The target is phenylalanine-4-hydroxylase from Bacteroidota.

Target sequence: MYFIEKQEYDKYTDEDHQVWQTLYKRQMKILPSLAENDFLEGIKAIGFKEDRIPSFKTLDEKLLSITGWSIAPVTGLIPNKEFFELLKAKKFPSSTWFRKLSELDYLEEPDMFHDIYGHVPLLTNEFFCQYLEKMSVIALQYIDNEHVIELISRLYWYTVEFGLIEKEEGLRIYGAGILSSKGESEYSLFSDIPKRHQFNVLEIIQTPYIKDKFQEQYWVIGSYKELYDSLDELDRLLGKVVKNDIIIQ

Starting minibinder: MPEFELERYAARLNTPEAENAAKAAYKQAVAVKSPEKYREFMELLRESRGMSPEEARRAFEELLEKLKQ

Co-folded model of the target and the binder:
Amino acid sequence: MYFIEKQEYDKYTDEDHQVWQTLYKRQMKILPSLAENDFLEGIKAIGFKEDRIPSFKTLDEKLLSITGWSIAPVTGLIPNKEFFELLKAKKFPSSTWFRKLSELDYLEEPDMFHDIYGHVPLLTNEFFCQYLEKMSVIALQYIDNEHVIELISRLYWYTVEFGLIEKEEGLRIYGAGILSSKGESEYSLFSDIPKRHQFNVLEIIQTPYIKDKFQEQYWVIGSYKELYDSLDELDRLLGKVVKNDIIIQ
Amino acid sequence: MPEFELERYAARLNTPEAENAAKAAYKQAVAVKSPEKYREFMELLRESRGMSPEEARRAFEELLEKLKQ
Repeated sequence: MYFIEKQEYDKYTDEDHQVWQTLYKRQMKILPSLAENDFLEGIKAIGFKEDRIPSFKTLDEKLLSITGWSIAPVTGLIPNKEFFELLKAKKFPSSTWFRKLSELDYLEEPDMFHDIYGHVPLLTNEFFCQYLEKMSVIALQYIDNEHVIELISRLYWYTVEFGLIEKEEGLRIYGAGILSSKGESEYSLFSDIPKRHQFNVLEIIQTPYIKDKFQEQYWVIGSYKELYDSLDELDRLLGKVVKNDIIIQ
Repeated sequence: MPEFELERYAARLNTPEAENAAKAAYKQAVAVKSPEKYREFMELLRESRGMSPEEARRAFEELLEKLKQ
């Protein structure tokens, strides 16, 4: 239904491989100076190749040995419950299709480049993995409360997809939505338009999604341990929301 | 991708009316608990890449009505 039994690797066309190669080369030209180092080291550890689409089988072998994670092939958009159940089980859901060459800068839904290139390298980082796992446990406790799930999804959005991190060498990208987008990779770090906030769970869960354009706000963490540790604060705040001790829209 | 990221997909539709139609059709497609109906929604979402906002809105509204029957 939402899941695909396997990545049908032999059905990828020459165009599919060319799309991977073109996008990979484009991002690897700029990201060494823009991306957080654990993302770049993650690419080395999982062994992406420039000239061919990664095999989920090969990626699983690498990921299982490093953090115990693997990839779950999915048709695309999946319900929140199934999504969080996968993350709790250390499985990252990925589509198996690629955009066309005519669509390189114009993506209507996440394709495999976003899901794999953007997300998988950081699955080699233990604190980042623990963040996803614990967030999913919290989300599943509230899975029937649509409002609470919306608040949790804002934290996921502004970290996993659109997060920035301050390192000794300067501001860097770790959000998968940024890492997989040439335009937003440069925009997120260098544009004067968006505001960059120090990481704060309460502020994030009060901030609805920015739709239909590059983000107008980013949050900056100091470490992946800070992300993991912040989930205690998330849990505390959600408890207050459910009791009506605080009101968040 | 999780359904809470539907906002990213829906934003491409470029009008509130088309976005809301897609979200409503999605929720109904999930609620009917039918693999066939869910695939039908996903196919329409992909096809909407070639549609104007008004075409997409009408297509998702039609799908929603079909799913309620």

All structures and changes in binding described here were predicted by computer, not measured in experiments.

The first variant put tryptophan in place of the binder's Tyr26, which lay in helix 2 against the target's Leu77. Predicted binding was much stronger, and the replacement was kept. Trp26 spanned the target's Leu77, Ile78 and Pro79, suggesting that its larger ring covered this hydrophobic loop more fully.

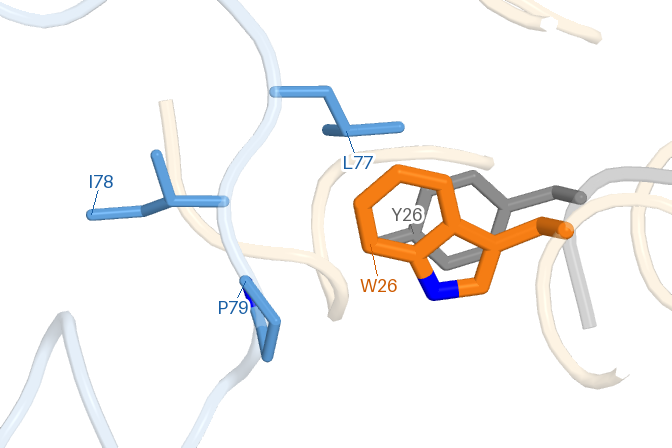
Tryptophan (orange) in place of Tyr26 (gray), with the target's Leu77, Ile78 and Pro79 (blue). Each close-up shows one of several predicted models, with close polar atoms joined by dashes; only those that persist from model to model count as bonds in the text.

Next came serine in place of Glu3, in helix 1. The glutamate paired its backbone with the target's Ile78, rested on Pro79 and hydrogen-bonded to Asn80. This variant was predicted to bind far worse than the best design so far. No reliable bound arrangement emerged, perhaps because serine was too short to hold the target's Asn80.

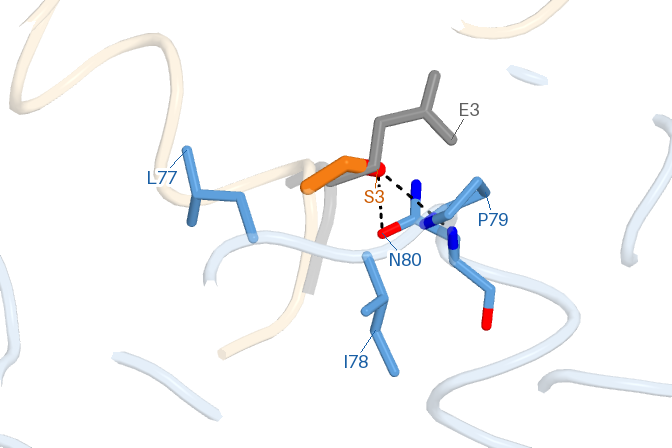
Serine in place of Glu3, with the target's Leu77 to Asn80.

Valine was tried in place of Pro35, a helix 3 residue touching the target's Met1. Predicted binding was weaker, so proline stayed. Val35 met the target's Tyr2 instead, a shift that does not clearly explain the loss.

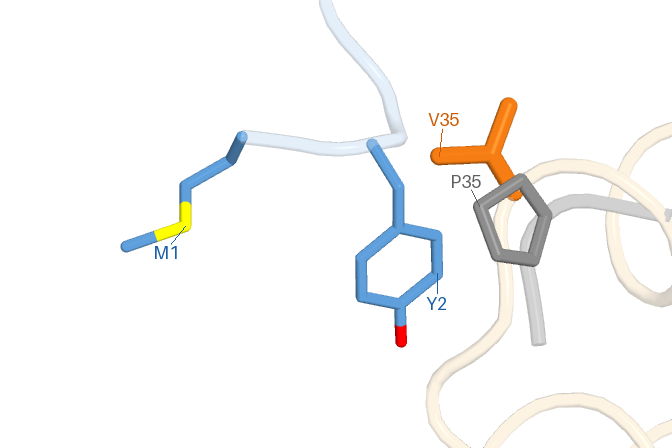
Valine in place of Pro35, with the target's Met1 and Tyr2.

Also in helix 3, asparagine went in place of Tyr38, which touched the target's Tyr2 and hydrogen-bonded to Thr75 and the Leu77 backbone. Predicted binding was about the same, and tyrosine remained. Asn38 preserved those hydrogen bonds, while gains and losses elsewhere may have balanced out.

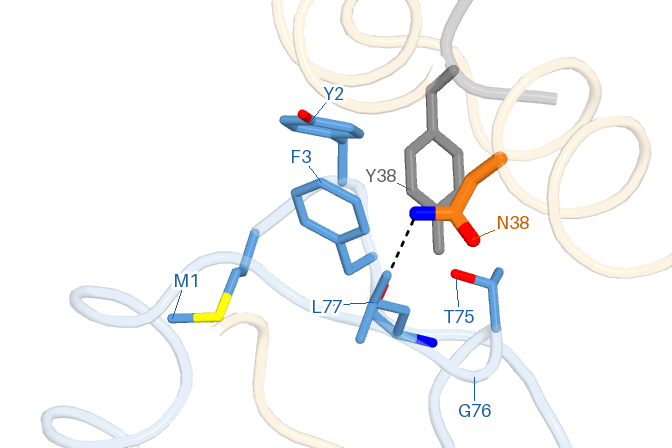
Asparagine in place of Tyr38, with the target's Tyr2, Phe3, Thr75 and Leu77.

Another variant combined tryptophan in place of Tyr9 (helix 1) with aspartate in place of Glu19 (helix 2). The tyrosine lay against the target's Leu77 and Pro110, and the glutamate formed a salt bridge with its Lys211. Predicted binding hardly changed, and neither replacement was adopted. Asp19 maintained the bridge, while Trp9 held the target's Pro110 but lost Leu77, so the extra bulk apparently added nothing.

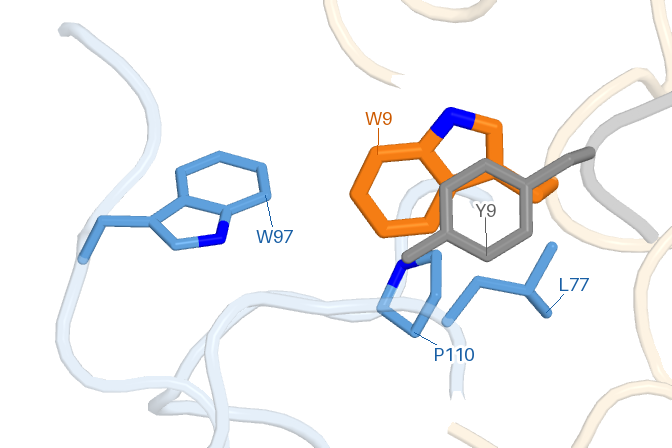
Tryptophan in place of Tyr9, with the target's Leu77, Trp97 and Pro110.

Aspartate in place of Glu3 was then paired with tyrosine in place of Trp26. Together, the old residues covered the target's loop from Leu77 to Asn80. Predicted binding was far weaker, and the pair was dropped. The binder could not be placed with confidence. Undoing the earlier gain at position 26 probably hurt, and the shorter acid may have too, but their effects cannot be separated.

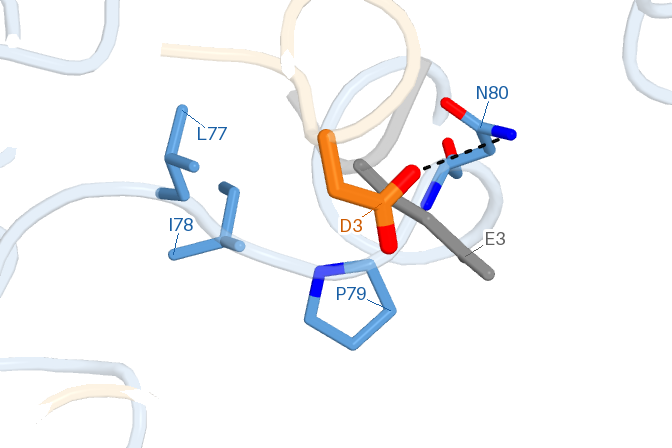
Aspartate in place of Glu3, with the target's Leu77 to Asn80.

The next variant had asparagine in place of Met42, which leaned on the target's Leu77 from helix 3. It was predicted to bind better and became the best design so far. Asn42 fitted against the target's Thr75, Gly76 and Leu77, hydrogen-bonding to Thr75 and the Leu77 backbone. Its amide likely satisfied polar groups that methionine could not: even a hydrophobic target residue offers a polar backbone.

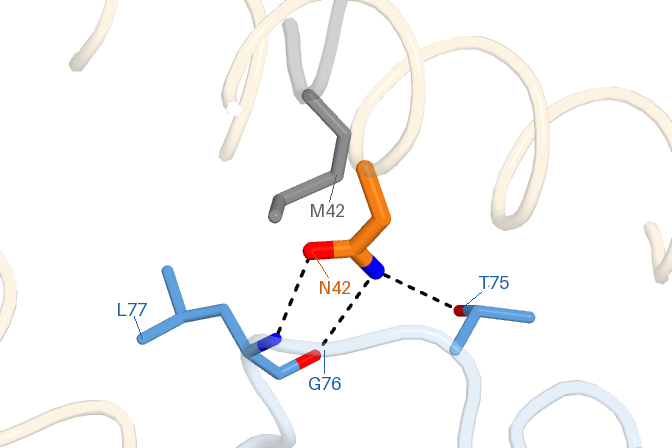
Asparagine in place of Met42, with the target's Thr75, Gly76 and Leu77.

A turn along that helix, lysine was put in place of Arg46, which rested on the target's Trp97. Predicted binding was essentially unchanged, and arginine was retained. Lys46 only grazed the ring, suggesting that this contact contributed little.

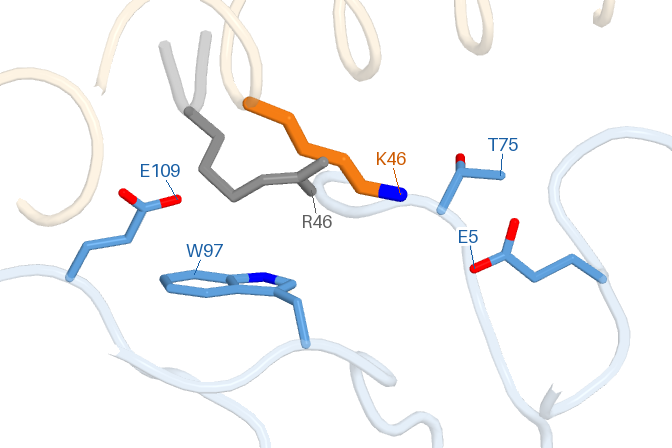
Lysine in place of Arg46, with the target's Glu5, Thr75, Trp97 and Glu109.

Helix 1 then received methionine in place of Glu5 and isoleucine in place of Tyr9. The glutamate lay on the target's Trp157, close to the like-charged Glu161, and the tyrosine now touched the target's Glu109. Predicted binding was stronger, and both replacements were carried forward. Met5 stayed on the target's Trp157, while Ile9 met its Glu109 and Pro110. Relief of charge repulsion is a plausible reason, although neither replacement was tested alone.

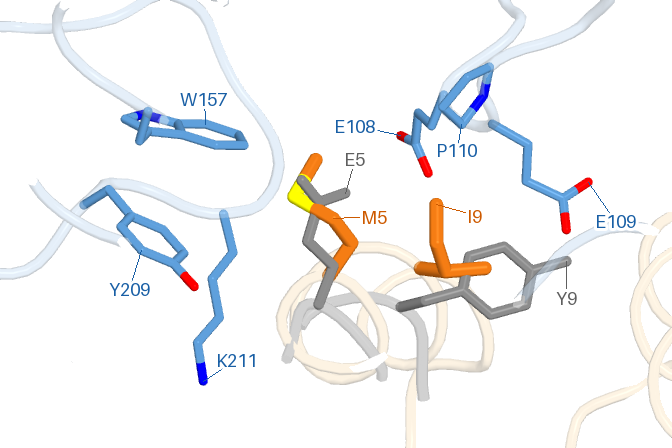
Isoleucine in place of Tyr9 and methionine in place of Glu5, with the target's Glu109, Pro110 and Trp157.

Tyrosine was tried in place of Glu7, a helix 1 residue that by now formed a salt bridge with the target's Lys211. The variant was predicted to bind worse and was set aside. Tyr7 scarcely reached the lysine, so it probably gave up a charge pair for little in return.

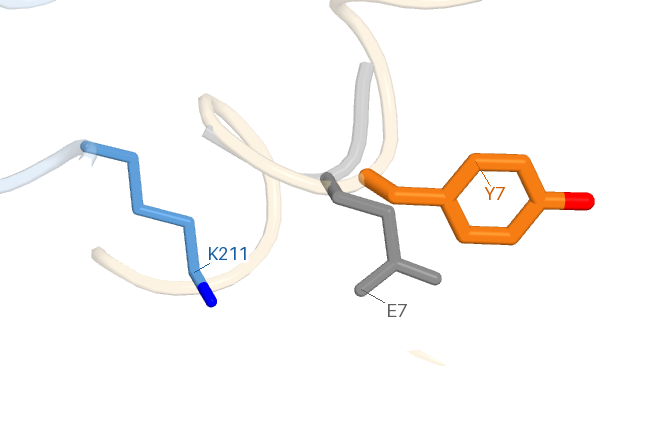
Tyrosine in place of Glu7, with the target's Lys211.

Tyrosines then went in place of both Phe4 and Met5 in helix 1. Phe4 nestled among the target's Phe83, Phe84, Ser153 and Tyr156, and the methionine touched its Trp157. Predicted binding was weaker, and neither was kept. Tyr5 still met the target's Trp157, but Tyr4 lost the aromatic neighbours while keeping Ser153. The pocket may tolerate a hydroxyl poorly, though either replacement could have caused the loss.

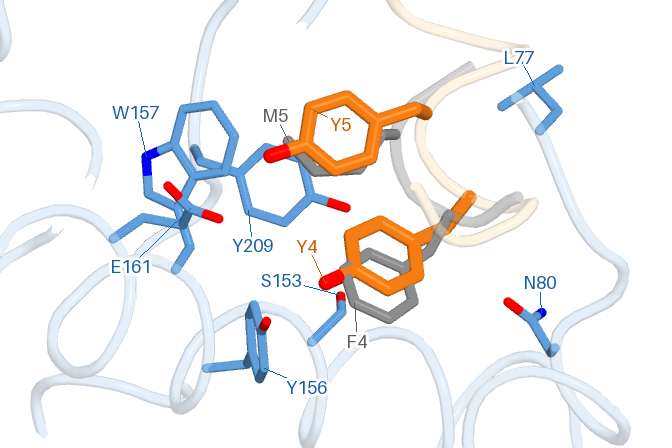
Tyrosines in place of Phe4 and Met5, with the target's Asn80, Ser153, Tyr156 and Trp157.

Another pairing put alanine in place of Pro2, in the binder's opening loop, and phenylalanine in place of Trp26. The proline touched the target's Phe83, and the tryptophan its Leu77, Ile78 and Pro79. This design was predicted to bind worse and was discarded. Ala2 kept its contact, but Phe26 missed the target's Ile78, and the binder's Met1 lost a backbone hydrogen bond to the target's Gly76. The smaller ring likely covered the loop less well, and losing proline may also have loosened the binder's tip.

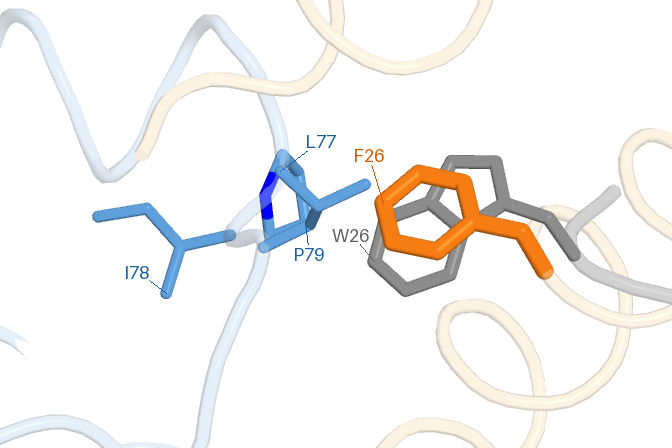
Phenylalanine in place of Trp26, with the target's Leu77, Ile78 and Pro79.

Arginine was next put in place of Glu3, the residue lying along the target's Ile78, Pro79 and Asn80. Predicted binding was much weaker, so glutamate stayed. Arg3 retained the hydrogen bonds made by its backbone, but its side chain neither lay against the target's Asn80 nor bonded to that residue's backbone. The site seems to need a hydrogen-bond acceptor with glutamate's reach.

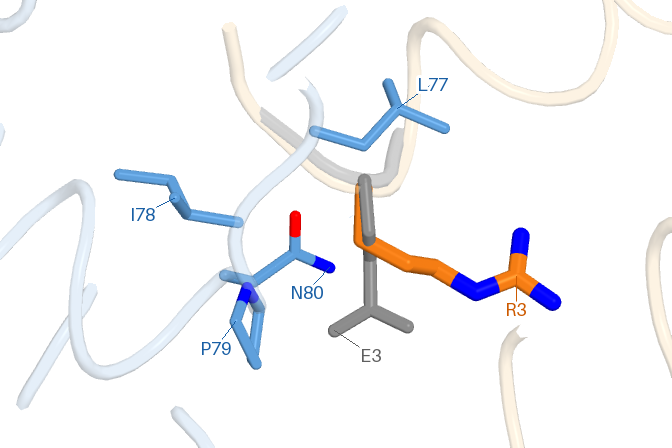
Arginine in place of Glu3, with the target's Leu77 to Asn80.

Phenylalanine went in place of Tyr38, which at this stage touched the target's Pro79 and no longer made its earlier hydrogen bonds. The variant was predicted to bind better, and the replacement was kept. Phe38 settled against the target's Tyr2 and Phe3. With the binder's Asn42 now bonding to the target's Thr75 and Leu77, the hydroxyl was probably dispensable, and a plain ring may have suited the aromatic patch better.

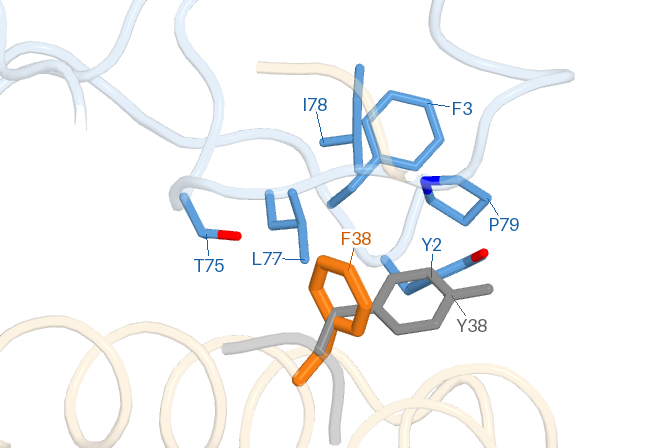
Phenylalanine in place of Tyr38, with the target's Tyr2, Phe3 and Pro79.

Leucine was then tried in place of Phe4, which sat in the target's aromatic pocket and hydrogen-bonded through its backbone to the target's Asn80 and Tyr209. Predicted binding was weaker, and phenylalanine remained. Leu4 touched the target's Ser153, Trp157 and Tyr209 but lost those bonds, along with Phe83, Phe84 and Tyr156. Being hydrophobic was apparently not enough without the ring's size and shape.

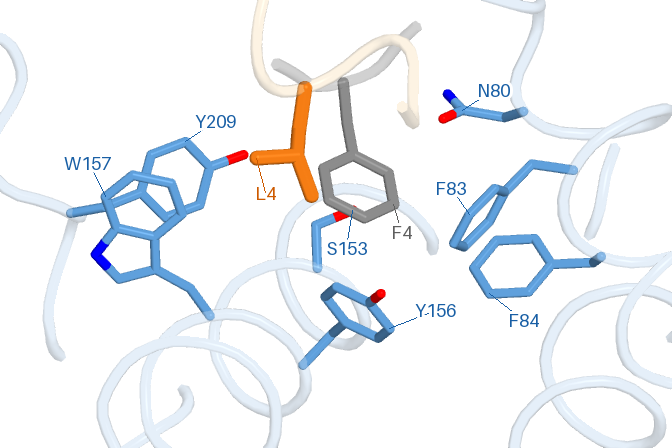
Leucine in place of Phe4, with the target's Phe83, Phe84, Ser153, Tyr156, Trp157 and Tyr209.

In helix 4, alanine went in place of Glu65, which had no lasting contact with the target. Predicted binding stayed level, and the replacement was not taken up. Ala65 made no consistent contact either, as expected away from the interface.

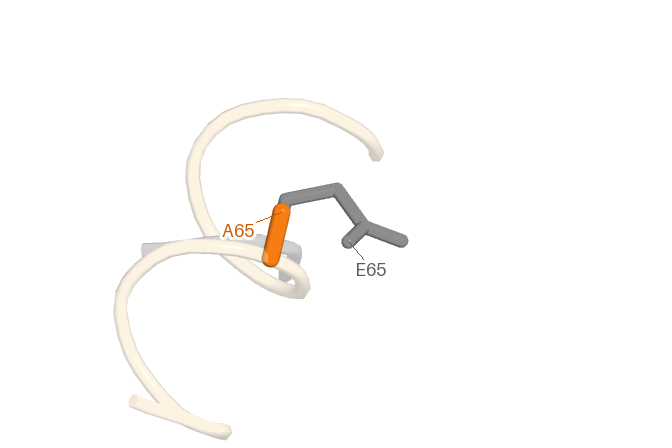
Alanine in place of Glu65, with no target residue near enough to show.

Aspartate was put in place of Ser34, a binder loop residue that just brushed the target's Tyr2. The variant was predicted to bind about as well as the best design so far, and serine stayed. Asp34 was equally peripheral, which probably explains why its charge mattered little.

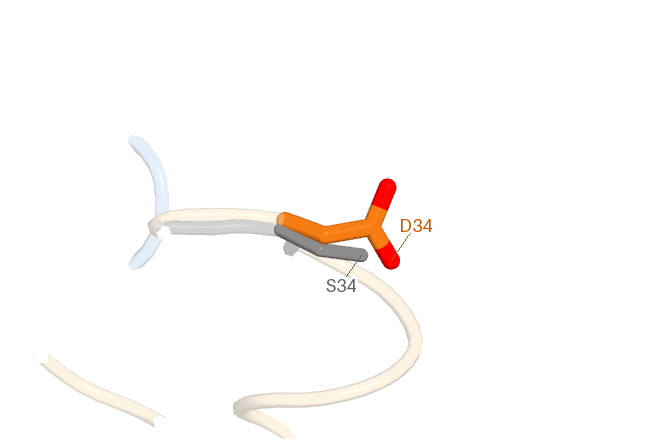
Aspartate in place of Ser34, with no target residue near enough to show.

The best design overall carried methionine in place of Glu5, isoleucine in place of Tyr9, tryptophan in place of Tyr26, phenylalanine in place of Tyr38 and asparagine in place of Met42. It was predicted to bind far better than the starting design, with a confidently modelled interface.

Final sequence: MPEFMLERIAARLNTPEAENAAKAAWKQAVAVKSPEKFREFNELLRESRGMSPEEARRAFEELLEKLKQ

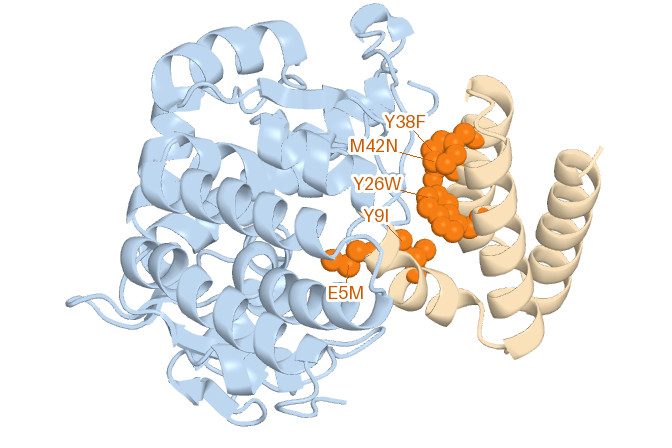
The final complex, with the target pale blue, the binder pale orange and the replaced side chains as orange spheres.

The predictions favor a binder that grips the target's loop from Thr75 to Asn80 with both hydrogen bonds and hydrophobic surface. On the binder, that means glutamate at position 3 for the target's Asn80, tryptophan at 26 across its Leu77 to Pro79, and asparagine at 42 for its Thr75 and Leu77 backbone. They also favor phenylalanine at 4 in the aromatic pocket, phenylalanine at 38 beside the target's Tyr2 and Phe3, and an acid at 7 facing its Lys211. Methionine at 5 and isoleucine at 9 were favored as a pair.

The predictions argue most strongly against a short or positively charged side chain at binder position 3. They also disfavor smaller rings at 26, leucine at 4, tyrosine at 7 and valine at 35. Less certainly, because the evidence comes from paired replacements, they suggest avoiding tyrosine at 4 and a negative charge at 5, near the target's Glu161.